# A minibinder against an Archangiaceae HEAT repeat protein

A lone tryptophan stands out among the leucines and arginines of this site on a HEAT repeat domain-containing protein from Archangiaceae. The binder was a 64-residue miniprotein.

Target sequence: MASSPGAPEPRQAALYEFLFTNLASWHLALLRRVLANPREAPDIRGQAAEALGCHYARYRHRWQRRYRRLVETLEHGLEDPAPEVRFWSIYALTCMEEARVLPRLRLIAATDTASCPGMWTLRQEALWAIAQFEGRDIDDPRTL

Starting binder: MKLSNLLLYELLEVAQFAREYVKENGLDIEDEEEIRALGEVVHERLGIDPSDAEFLEDLKDLAA

Predicted complex (target, then binder):
Amino acid sequence: MASSPGAPEPRQAALYEFLFTNLASWHLALLRRVLANPREAPDIRGQAAEALGCHYARYRHRWQRRYRRLVETLEHGLEDPAPEVRFWSIYALTCMEEARVLPRLRLIAATDTASCPGMWTLRQEALWAIAQFEGRDIDDPRTL
Amino acid sequence: MKLSNLLLYELLEVAQFAREYVKENGLDIEDEEEIRALGEVVHERLGIDPSDAEFLEDLKDLAA
């Protein structure tokens, strides 16, 4: 865990504000496209996943096409080459309580050696997520 | 450049333009002819390639 947290860059700061506002439908559409676009910067894609996961954490209409497409995008994000996208996809799916990804999370915990810049390892995030699904509260994923 | 290839700030610009245009012209984005007209404007004014099969659906989402 050698990465140092730093102040967000200007474009990161703008997306960071999306994380703390009520998102209109067009913001959600924009964020989903950012998340799905491999040409976009990995940290921006990760922030999009974080924001979408937070927004949909208490979503009741899980049968809707937009929701199901987001779950599929996040599931693909678990295999993204960028560790930021994998990390925040784990976070988002956990917040959204999508427990069927547990087998993939166990595989990530066993095999993924990367770290998310500014955060912690993919292994630690996957173990944190598994604990959440198992009803165990982990204060600091870095202890895992 | 196709809509699916735009970066965050480019998507923001397209969304802002489209939303302003809809408001200024009173367009109904649920109306197929009116969303198609918006697509022509976005193509002509912003240079966005409209050839993707999902272009109009994507544009409708951004303008919503």

All structures and binding outcomes here were computed, and none was measured. Residues belong to the binder unless identified as the target's.

## 1. Positions 6 and 8

The mutant with Leu6 to Phe and Leu8 to Ser was assessed; the predicted verdict was strongly detrimental. Loop residue Leu6 had made a backbone hydrogen bond to target Asn37, while Leu8, in helix 1, had nestled among target Leu15, Leu30, Val34 and Ile44. No reliable pose emerged, perhaps because small, polar serine left that hydrophobic patch unfilled.

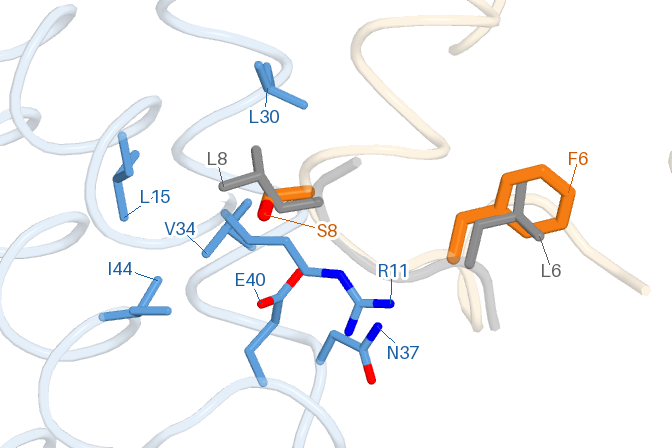
Leu6 to Phe and Leu8 to Ser, with old side chains gray, new ones orange, and target residues including Leu15, Val34 and Asn37 blue. Dashes in these pictures mark polar contacts in a single prediction; the discussion ignores those that don't recur across predictions.

## 2. Positions 8 and 61

Here Leu8 to Glu and Asp61 to Asn were examined. Predicted binding was greatly diminished, and the binder could not be placed with confidence. Glutamate presumably suited the hydrophobic patch poorly, while asparagine removed the helix 3 charge that had paired with target Arg33 and Arg66.

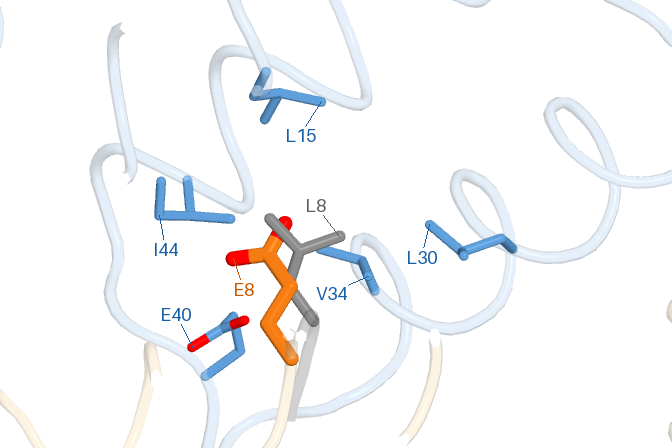
Leu8 to Glu, overlaid on the earlier pose beside target Leu15, Leu30 and Val34.

## 3. Positions 6 and 62

Two swaps were made: Leu6 to Glu and Leu62 to Ile. The computed outcome was a steep decline, with no dependable pose. Leu62, in helix 3, had rested against target Leu30. Isoleucine's branching near the backbone, or the new loop charge near target Asn37, may have disturbed the fit.

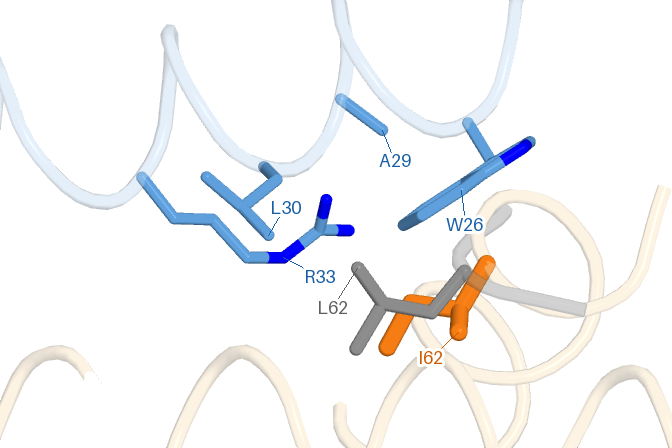
Leu62 to Ile, overlaid on the earlier pose beside target Ala29 and Leu30.

## 4. Positions 8 and 61

In predicted binding, Leu8 to Asn with Asp61 to Tyr was far inferior to the start, still the best design so far. Its placement was uncertain. Again, a polar residue replaced a leucine in hydrophobic surroundings while an acid facing target arginines disappeared, so their effects could not be separated.

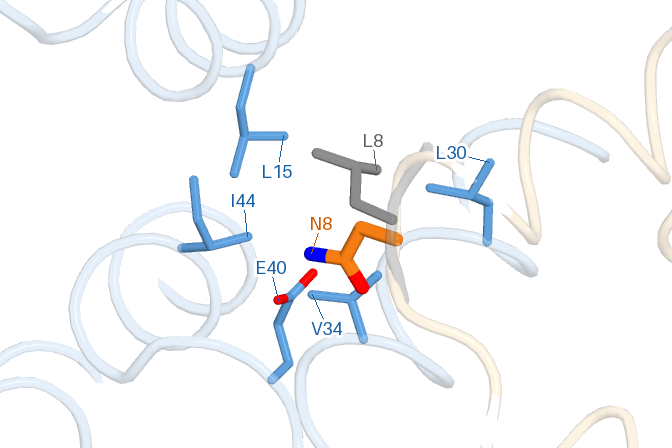
Leu8 to Asn, overlaid on the earlier pose beside target Leu15, Val34 and Ile44.

## 5. Positions 6 and 19

Leu6 to Asn with Arg19 to Ile was evaluated; the modelled verdict was severely detrimental. Arg19, in helix 1, had lain against target Trp26, and isoleucine may lack the reach and charge that suit an aromatic ring. With no trustworthy pose, the loop swap remained equally suspect.

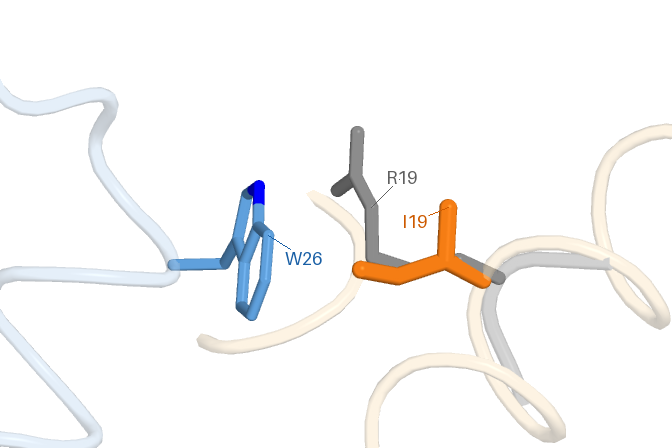
Arg19 to Ile, overlaid on the earlier pose beside target Trp26.

## 6. Positions 4 and 7

Ser4 to Ala and Leu7 to Thr were examined next. Expected binding was diminished, and the pose was unresolved. Ser4 had only grazed target Asn37, whereas Leu7 had leaned on target Arg39 and Glu40. Threonine probably offered their side chains less nonpolar surface.

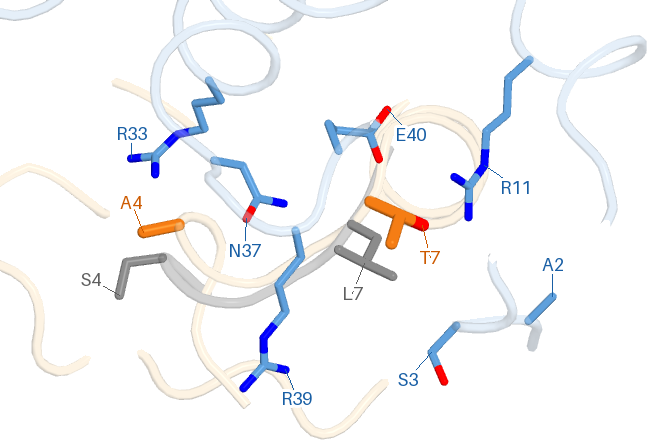
Ser4 to Ala and Leu7 to Thr, with target Asn37, Arg39 and Glu40.

## 7. Positions 57 and 62

Helix 3 received two swaps: Glu57 to Gln and Leu62 to Met. The predicted outcome was an improvement, and both were carried forward. Position 57 lost a marginal contact with target Arg33, while methionine kept the packing on target Leu30. Elsewhere, Leu3 and Asp52 engaged target Arg33, and Glu54 settled against target Arg69, suggesting a wider adjustment of the interface.

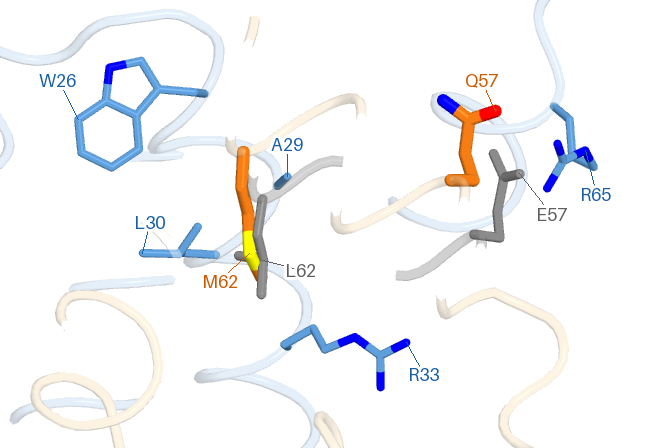
Glu57 to Gln and Leu62 to Met, with target Leu30, Arg33 and Arg65.

## 8. Positions 6 and 19

For modelled binding, Leu6 to Ala with Arg19 to Phe fell far below the best design so far. Phenylalanine could in principle stack on target Trp26, but no credible pose supported that. Losing either arginine's contact with the ring or leucine's bulk in the loop could have mattered.

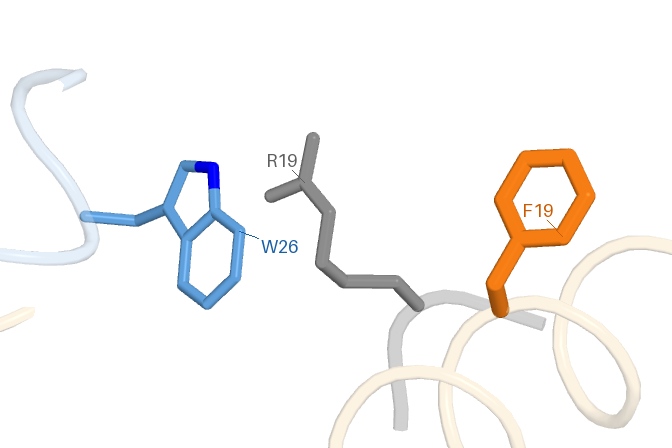
Arg19 to Phe, overlaid on the earlier pose beside target Trp26.

## 9. Positions 3 and 58

The mutant with Leu3 to Phe and Asp58 to Glu was assessed; the computed verdict was detrimental. Phe3 preserved the loop's packing on target Arg33. The longer acid at 58 moved its salt bridging from target Arg33 to target Arg32 and Arg69, and Glu54 lost its packing on the latter, possibly through competition.

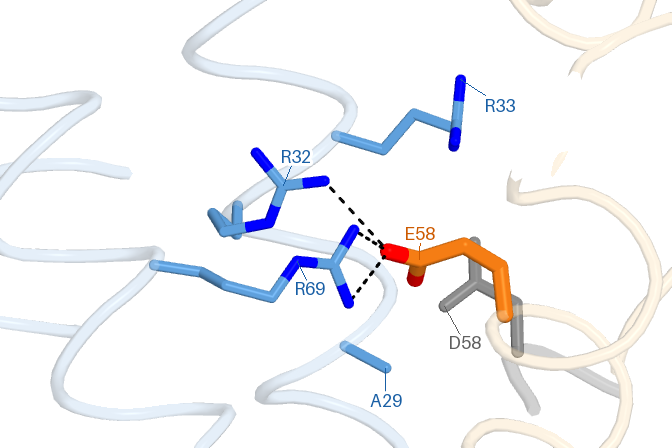
Asp58 to Glu, with target Arg32, Arg33 and Arg69.

## 10. Positions 4 and 54

Here Ser4 to Glu and Glu54 to Leu were examined. Predicted binding was reduced. Position 4 stayed at the fringe of the interface. Leu54 still lay against target Arg69 but could not keep the salt bridge, suggesting that charge mattered there.

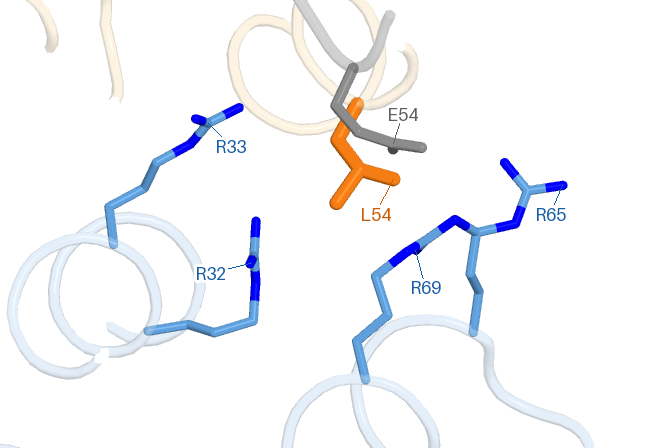
Glu54 to Leu, with target Arg33 and Arg69.

## 11. Positions 3 and 15

The binder took two swaps: Leu3 to Asn and Ala15 to Leu. The modelled outcome was a sharp decline, without a convincing pose. Ala15, in helix 1, had sat against target Trp26, where leucine may have been too bulky. Asparagine may also have weakened the loop's packing on target Arg33.

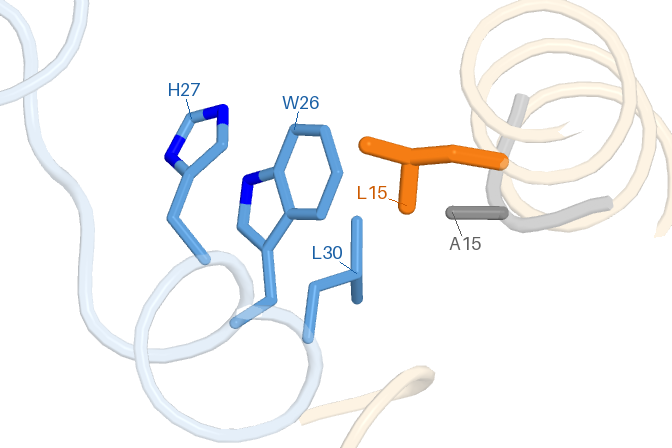
Ala15 to Leu, overlaid on the earlier pose beside target Trp26, His27 and Leu30.

## 12. Positions 3 and 61

In expected binding, Leu3 to Phe with Asp61 to Asn was inferior to the best design so far. Phe3 again reached target Arg33, but neutral Asn61 left target Arg66 and merely brushed target Trp26 and Ala29. The lost salt bridge was a plausible cause, although Phe3 had also appeared in mutant 9.

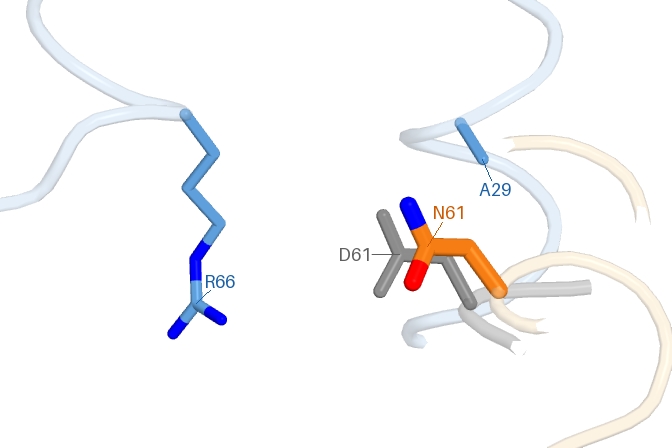
Asp61 to Asn, with target Ala29 and Arg66.

## 13. Positions 8 and 57

Leu8 to Phe with Gln57 to Glu was evaluated; the predicted verdict was beneficial, and both were kept. The ring retained contact with target Leu15 and Val34 and extended to target Phe18 and Leu19. Restored Glu57 formed a salt bridge with target Arg69 and a backbone hydrogen bond with target Arg66. Fuller hydrophobic packing and better charge pairing could both have contributed.

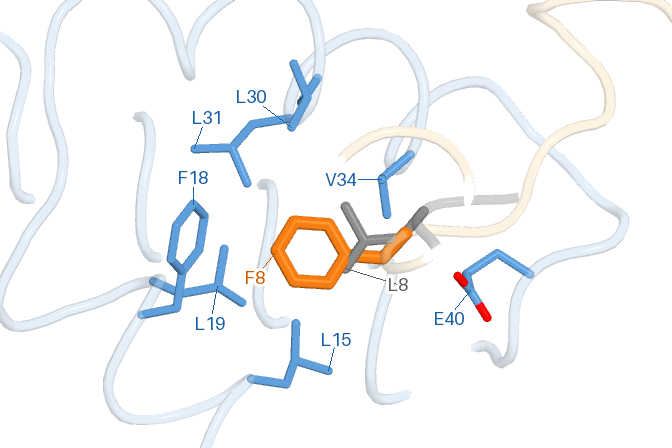
Leu8 to Phe, with target Leu15, Phe18, Leu19 and Val34.

## 14. Positions 55 and 64

Phe55 to Tyr and Ala64 to Val were examined together. Computed binding was diminished. Neither position, in helix 3 and at the chain's end respectively, had much target contact before or after, so local contacts explained little. Elsewhere, Leu3 and Ala53 lost contacts with target Arg33, although Asn5 and Glu57 gained others.

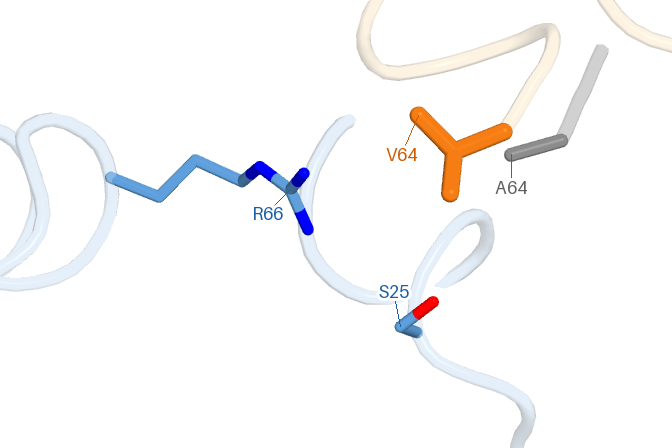
Ala64 to Val, with target Ser25 and Arg66.

## 15. Positions 19 and 61

Two swaps were introduced: Arg19 to Lys and Asp61 to Gln. The predicted outcome was a decline. Lysine stayed against target Trp26. Gln61 hydrogen-bonded to target Arg66 and the backbone of target Ser25, but these neutral contacts may not have made up for the lost salt bridge.

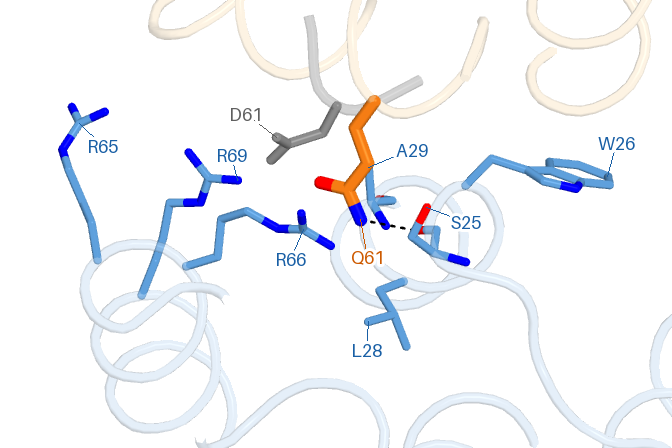
Asp61 to Gln, with target Ser25, Ala29 and Arg66.

## 16. Positions 8 and 64

In modelled binding, Phe8 to Ile with Ala64 to Val was inferior to the best design so far. Isoleucine remained in the hydrophobic patch but no longer reached target Phe18 or Leu19. Arg19 also left target Trp26, and Met62 left target Leu30. Losing the ring was a likely cause, though peripheral Val64 could not be excluded.

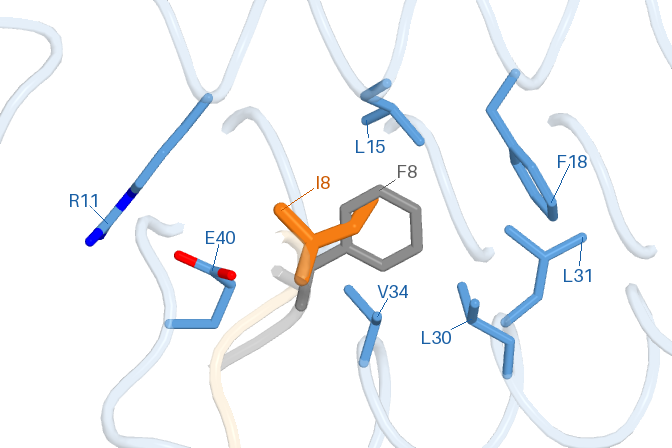
Phe8 to Ile, with target Leu15, Phe18 and Val34.

## 17. Positions 5 and 62

The mutant with Asn5 to Asp and Met62 to Leu was assessed; the computed verdict was beneficial, and it became the best design so far. Asp5 kept the loop against target Arg39 and added backbone hydrogen bonds to it and target Asn37. Leu62 touched target Ala29 as well as Leu30. Together these gains apparently outweighed the loss of contacts from Leu3, Asp52 and Ala53 to target Arg33.

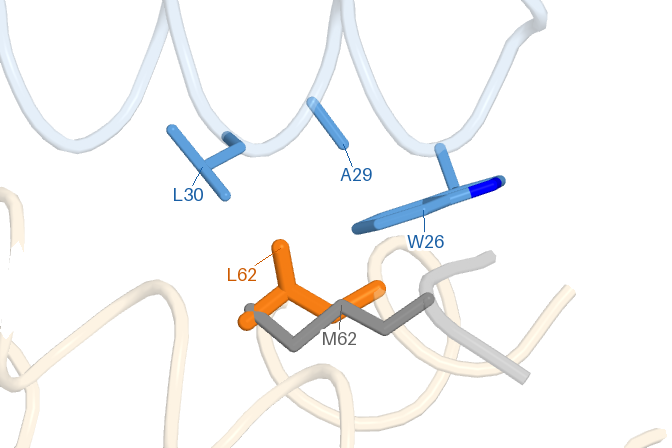
Met62 to Leu, with target Trp26, Ala29 and Leu30.

## 18. Positions 8 and 11

Here Phe8 to Leu and Leu11 to Val were examined. Predicted binding was greatly diminished, leaving no reliable pose. Leu11 had packed against target Leu30 and Arg33, beside Phe8's patch. Earlier designs had tolerated Leu8, so the shorter valine, or shrinking both helix 1 residues together, probably explained the severity.

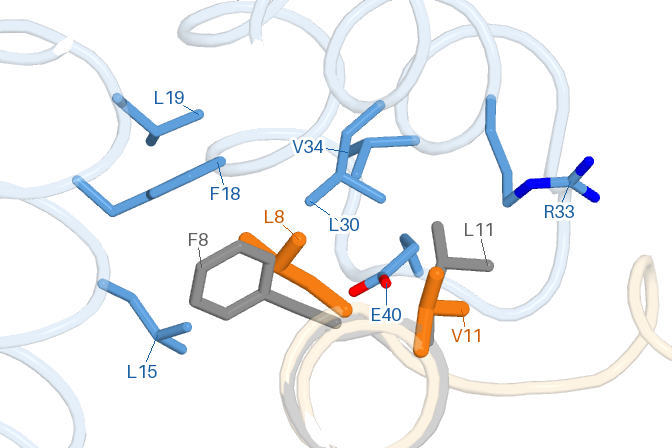
Phe8 to Leu and Leu11 to Val, with target Phe18, Leu30 and Arg33.

## 19. Positions 19 and 54

A pair of swaps was made: Arg19 to Ile and Glu54 to Trp. The computed outcome was a large decline. Ile19 still met target Trp26, but Trp54 gave up salt bridges with target Arg33 and Arg69 and only skimmed the latter. Lost charge pairing seemed the likelier cause, though neither swap was tested alone.

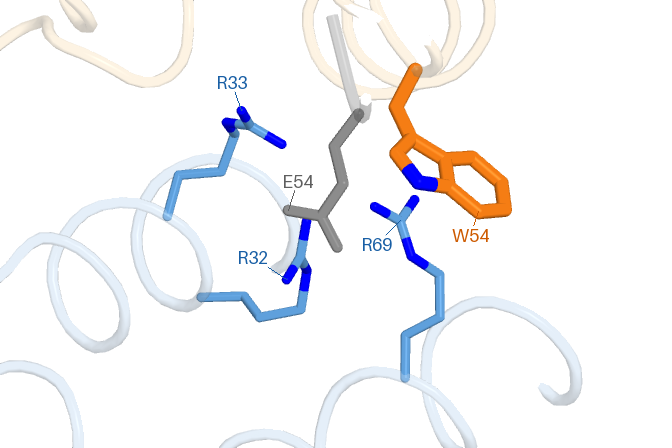
Glu54 to Trp, with target Arg32, Arg33 and Arg69.

## What the target wants

The best design overall was mutant 17: MKLSDLLFYELLEVAQFAREYVKENGLDIEDEEEIRALGEVVHERLGIDPSDAEFLEDLKDLAA

It had a confidently modelled interface and was predicted to bind far better than the start. Because positions 57 and 62 had reverted, its only net swaps were Asn5 to Asp and Leu8 to Phe.

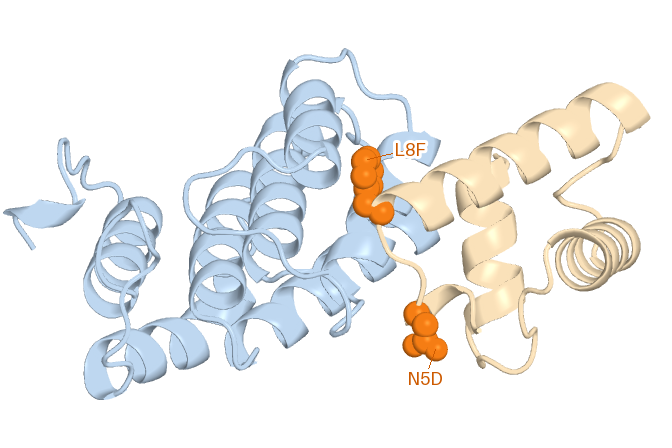
The final complex, with the target pale blue, the binder pale orange and the side chains that differ from the start as orange spheres.

Since every mutant carried two swaps, preferences at single positions remain inferences. The predictions favored a hydrophobic center: an aromatic ring at position 8 against target Leu15, Phe18 and Val34, with leucines at 11, 12 and 62 around target Leu30. Methionine also served at 62. Beside target Trp26, they favored keeping small Ala15 and long Arg19.

Around that center, they favored a loop of Asp5, Leu6 and Leu7 along target Asn37, Arg39 and Glu40, and acids at 54, 57, 58 and 61 facing target Arg32, Arg33, Arg65, Arg66 and Arg69. They argued against polar residues at 8, a shorter side chain at 11, added bulk at 15, replacing Leu6 or Arg19, and removing the negative charge at 54 or 61.